Nanobody recognition of a transferrin-binding protein B-type barrel

The target is a protein from Enterobacterales that contains a beta-barrel domain of the kind found in the lobes of transferrin-binding protein B.

Target sequence: MAHLKPALLLSALFLAACGGGGGGGHHDDNNAPAPETTAPTQPETDNTPAPAQPVSPPESKATLGSVSGVTYTTPNGIEYQMRRSGITFGGTWTERLVKTDGTPVSSTSWCCGPMSYTQFGSWTSQEKGEHGVFYSGEATAAANVPTQGSATYVGSGMRDGVRTDASFNVDFAAKTIDGNITGNNEFGSAVAMQGKIVDGGFNGNAQSGGDNGTFVGHFNGPAAEELGGIAEFADTHKSASFGATKQ

Starting nanobody sequence: QVQLVESGGGSVQAGGSLRLSCAASGQTFSIAPMGWFRQAPGKEREGVAALNTGSGTTYYADSVKGRFTVSLDNAKNTVYLQMNSLKPEDTALYYCAAFVDTGKGGKYPDYQVYWGQGTQVTVSA

Both chains are numbered sequentially, without an antibody numbering scheme. The site centres on the target strand from T92 to R96, the preceding loop that carries S85, I87 and F89, and a patch around S156 and R163 to D165. The nanobody's CDR3 pairs with that strand, backbone to backbone, while framework, CDR1 and CDR2 residues meet the loop. All structures and binding effects described here come from computation, not experiment.

Each design adds one mutation to the working design, the best so far, and is compared with it.

1. F99L, in CDR3, is expected to give a weaker binder. Leucine still lies against target F89 and W93, as phenylalanine does, and binder Y111 gains contact with target G91. The partners are retained, so the loss may reflect fit: a flat ring probably suits these aromatic neighbours better than a smaller, branched chain.

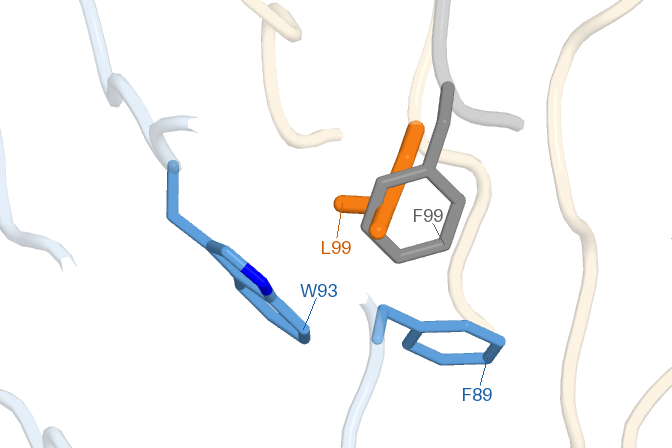
F99L beside target F89 and W93, with the old side chain in gray, the new one in orange and target residues in blue. In every panel, a dashed line is a polar contact in that particular model; the text counts only contacts that most of the models share.

2. For Y111W, in CDR3, the predicted effect is negative. Tryptophan keeps tyrosine's backbone hydrogen bonds to target T92 and T94, bonds to the backbone of target G90, and rests against G91 and T92. However, binder Y108 no longer lies against target D165. The larger ring may gain its contacts at a neighbour's expense.

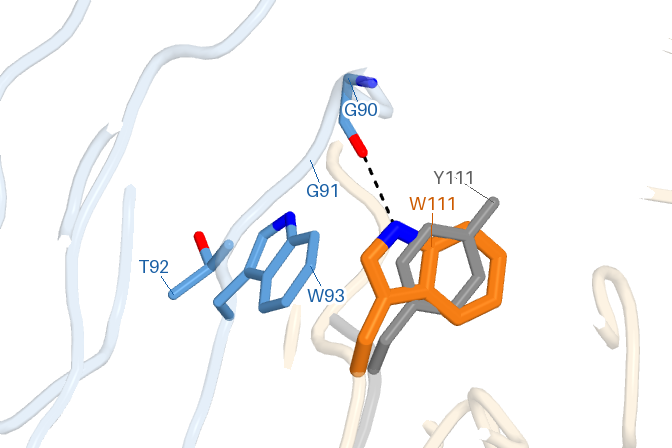
Y111W with target G90, G91, T92 and W93.

3. F99W is expected to be a much weaker binder. Tryptophan retains contact with target W93 but loses F89, and binder F37 also parts from W93. Since leucine fares poorly too, this aromatic cluster seems to need a ring of phenylalanine's size.

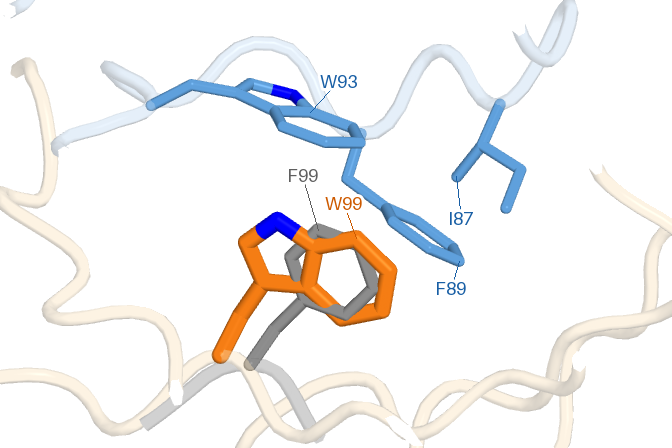
F99W with target I87, F89 and W93.

4. D110S, in CDR3, has a positive predicted effect. Aspartate's hydrogen bond to target T94 disappears, and serine only grazes T92. The nanobody resettles, and its G47 gains a backbone hydrogen bond with target I87. Meanwhile, binder K107 loses its salt bridge to target D165, and binder Y108 loses target G155 and S156. The benefit may come from better loop pairing or from removing a charge that is costly to bury. This becomes the working design.

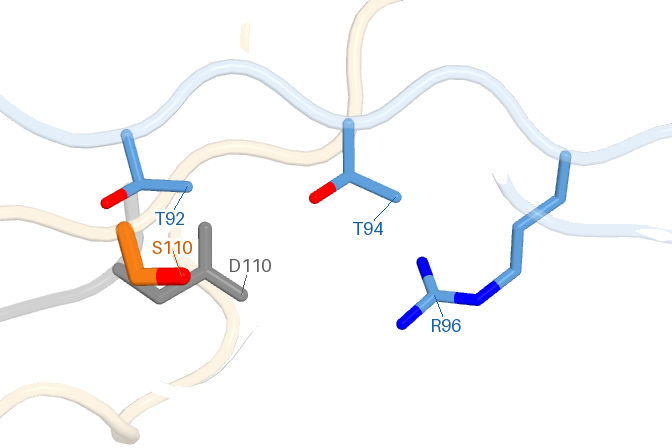
D110S with target T92, T94 and R96.

5. With Q112T, in CDR3, the nanobody is expected to be a stronger binder. Threonine, like glutamine, lies against target R96 and hydrogen-bonds to it. The changes appear elsewhere as the binder repositions: its K107 and Y108 recover their links to target D165 and G155, and its G105 backbone bonds to target E186. A short, beta-branched residue favors extended backbone and may steady the paired strand. The working design now carries D110S and Q112T.

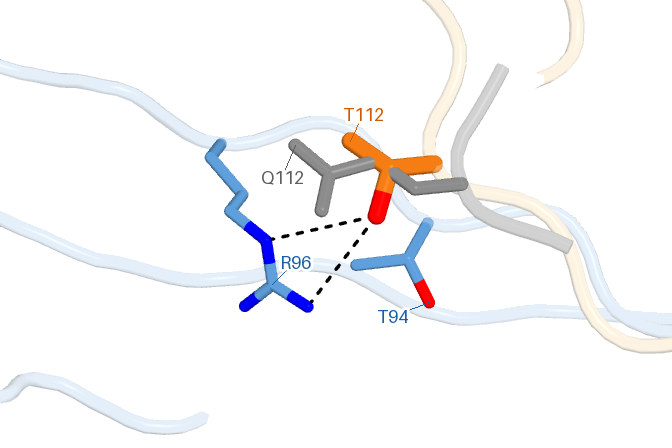
Q112T with target T94 and R96.

6. The predicted effect of Y108T, in CDR3, is strongly negative. Tyrosine spans target S156, R163, T164 and D165, and hydrogen-bonds to D165 and the G155 backbone. Threonine reaches only R163, the binding geometry changes, and binder G105 releases target E186. This patch apparently needs a broad ring with a polar tip, which a short hydroxyl-bearing side chain cannot replace.

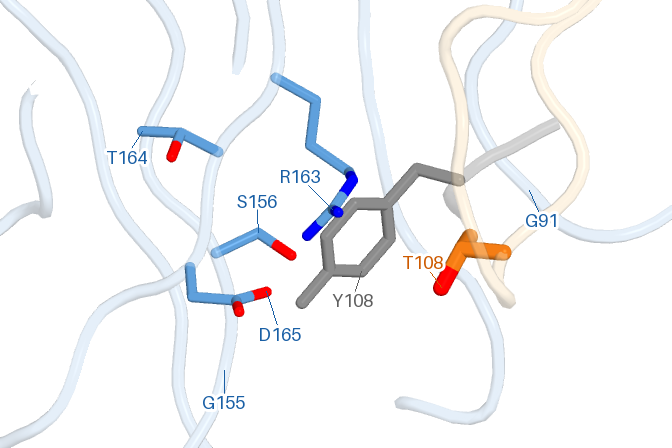
Y108T with target G155, S156, R163, T164 and D165.

7. G105A, in CDR3, is expected to make a weaker binder. Glycine's backbone hydrogen bond to target E186 is lost, and alanine finds no lasting partner. The added methyl group may crowd the loop or disfavor a backbone shape that glycine adopts easily.

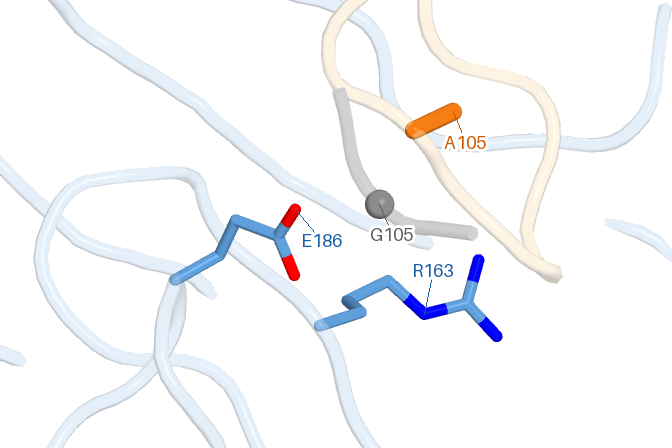
G105A with target R163 and E186.

8. I31E, in CDR1, has a large negative predicted effect. Neither residue makes sustained contact with the target, yet the nanobody sits differently. Binder E46 leaves target S85 and binder G47 loses its backbone bond to target I87, while binder E44 and A50 pick up target Q81 and I87, respectively. Replacing a hydrophobic residue with a charged one may disturb CDR1, but the contacts reveal no direct cause.

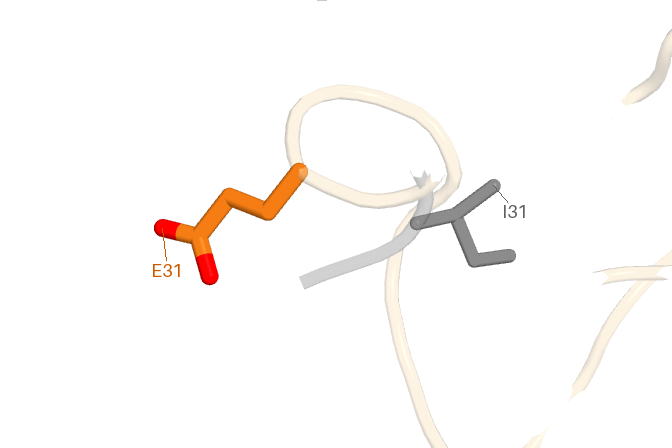
I31E, with no target residue near enough to be drawn.

9. T53Y, in CDR2, is expected to be a weaker binder. Neither threonine nor tyrosine holds the target, but the complex rearranges. Binder G47 loses its backbone bonds to target S85 and I87, and binder E46 loses S85. New contacts from binder F37 and A50 to target I87, and from binder Y59 to target G86, apparently fail to compensate.

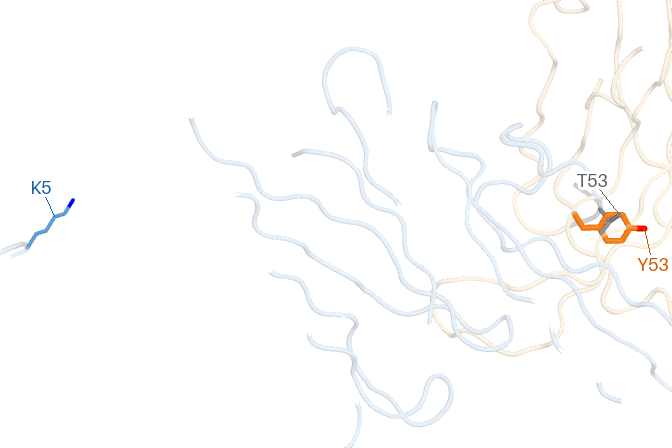
T53Y with target K5.

10. For T53I, the predicted effect is neutral. Isoleucine, like threonine, forms no persistent target contact. Both are beta-branched, which suggests that shape matters more here than the hydroxyl group. The working design keeps threonine.

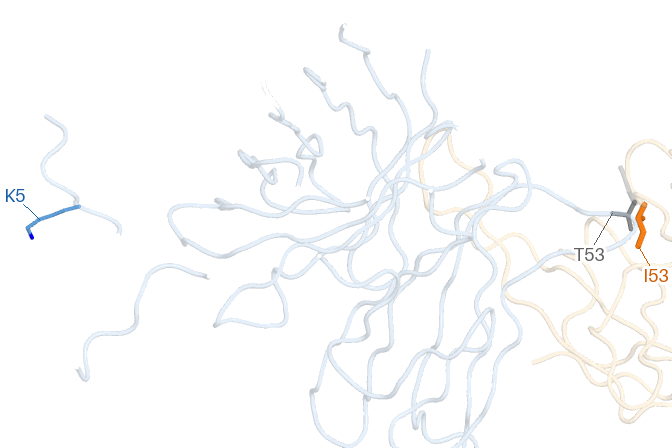
T53I with target K5.

11. S55K, in CDR2, has a negative predicted effect. Neither serine nor lysine engages the target consistently, and the contacts offer no explanation.

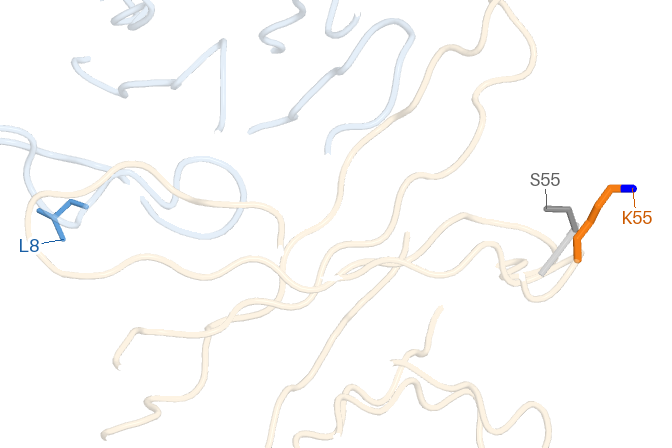
S55K with target L8.

12. T53P is expected to produce a far weaker binder. Proline also lacks a stable target partner, and the nanobody moves much as it does with tyrosine. Its G47 and E46 lose their hold on the target loop, while its F37 and A50 meet target I87 and its E44 meets target Q81. Proline restricts the backbone and lacks an amide hydrogen, so it may distort CDR2.

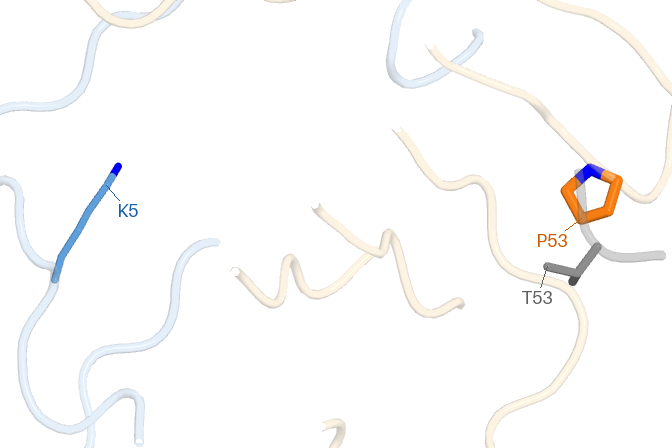
T53P with target K5.

13. The predicted effect of T112I is negative. Isoleucine still rests against target R96 but cannot supply threonine's side-chain hydrogen bond. Beta-branching alone therefore seems insufficient beside this arginine, which appears to prefer a polar partner.

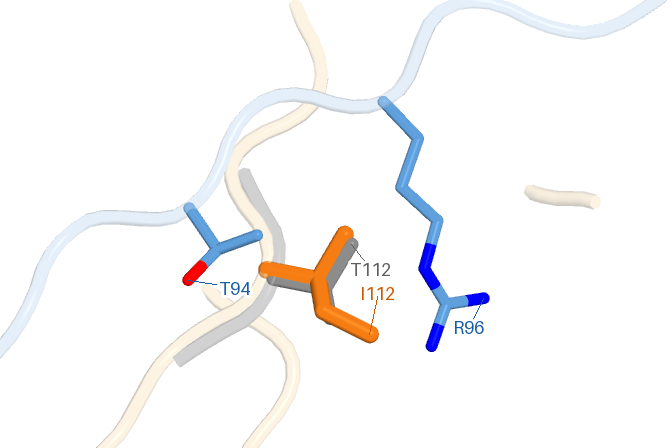
T112I with target T94 and R96.

14. G103N, in CDR3, is expected to bind about as well as the working design. Glycine merely brushes target E186, and asparagine has no regular partner. As the nanobody adjusts, its G105 loses the bond to E186 and its E44 gains target Q81. That bond thus looks replaceable, and its loss may not fully explain G105A. The mutation is not retained.

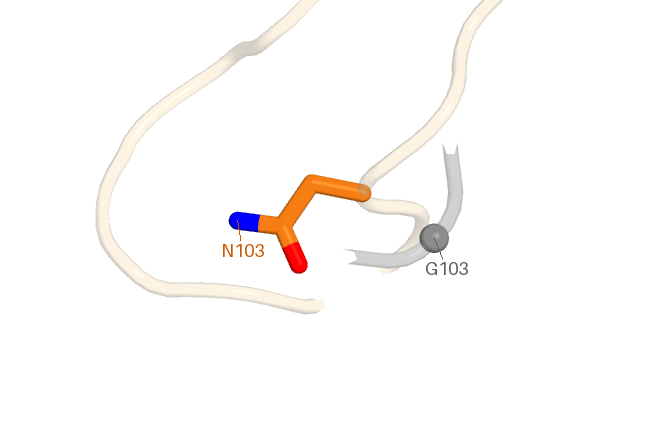
G103N, with no target residue within drawing range.

15. F29K, in CDR1, leaves predicted binding essentially unchanged. The nanobody's placement alters, but neither side chain keeps in touch with the target. This position seems to tolerate a charge, unlike position 31 with glutamate. Phenylalanine stays.

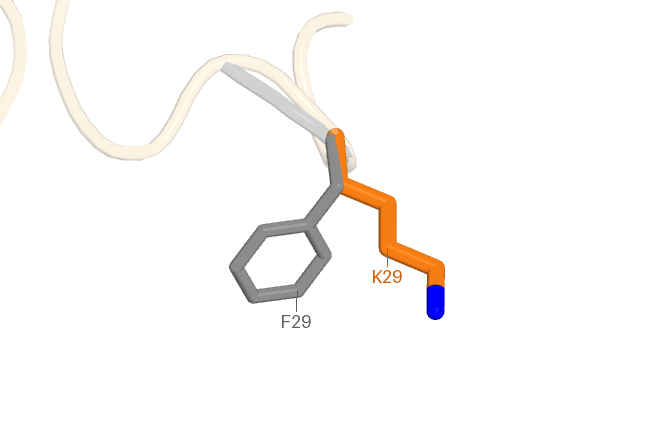
F29K, with the old binder laid onto the new pose and no target residue close enough to show.

16. For T112N, the predicted effect is roughly neutral. Asparagine keeps the hydrogen bond to target R96 but no longer lies against it. In the altered arrangement, binder E44 and R45 engage target Q81 and binder Y108 meets target G91. Binder G105, K107 and Y108 lose their respective links to target E186, D165 and G155. These exchanges appear to balance, consistent with a short polar residue suiting this position. Threonine is kept.

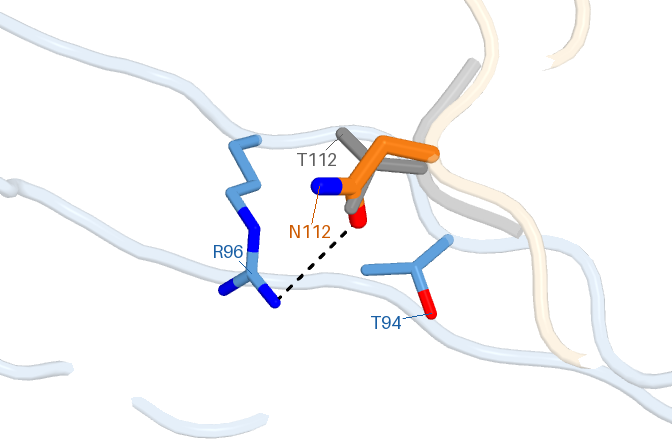
T112N with target T94 and R96.

The best design overall is design 5, which carries D110S and Q112T. It is expected to be a much stronger binder than the starting nanobody, and its interface is modelled with confidence.

Final sequence: QVQLVESGGGSVQAGGSLRLSCAASGQTFSIAPMGWFRQAPGKEREGVAALNTGSGTTYYADSVKGRFTVSLDNAKNTVYLQMNSLKPEDTALYYCAAFVDTGKGGKYPSYTVYWGQGTQVTVSA

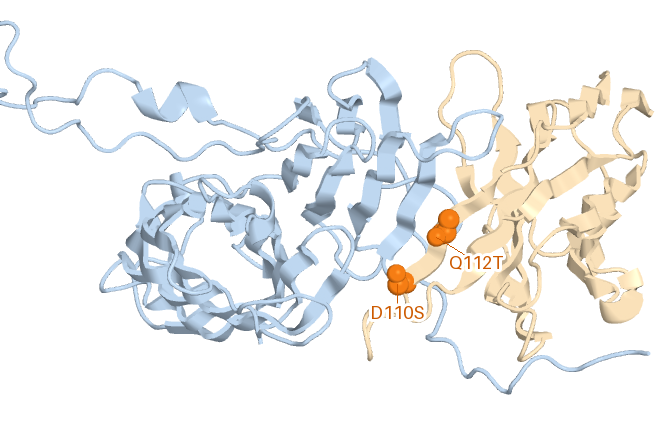
The final complex, with the target in pale blue, the binder in pale orange and the side chains at mutated positions 110 and 112 as orange spheres.

Against this target, the predictions favor a binder that pairs backbone to backbone with target T92 and T94, through P109, Y111 and V113, and with target S85 and I87, through G47. Side chains complete the fit: phenylalanine at binder position 99 against target F89 and W93, tyrosine at 108 across the target's G155, S156 and R163 to D165 patch, and a short polar residue, threonine or asparagine, at 112 beside target R96. Serine is preferred to aspartate at 110, tyrosine to tryptophan at 111, and glycine to alanine at 105.

The predictions disfavor leucine or tryptophan at binder position 99, shrinking Y108 to threonine, and nonpolar isoleucine at 112. Residues without target contacts also matter: they disfavor glutamate at 31, lysine at 55, and tyrosine or proline at 53, where a beta-branched side chain fares best.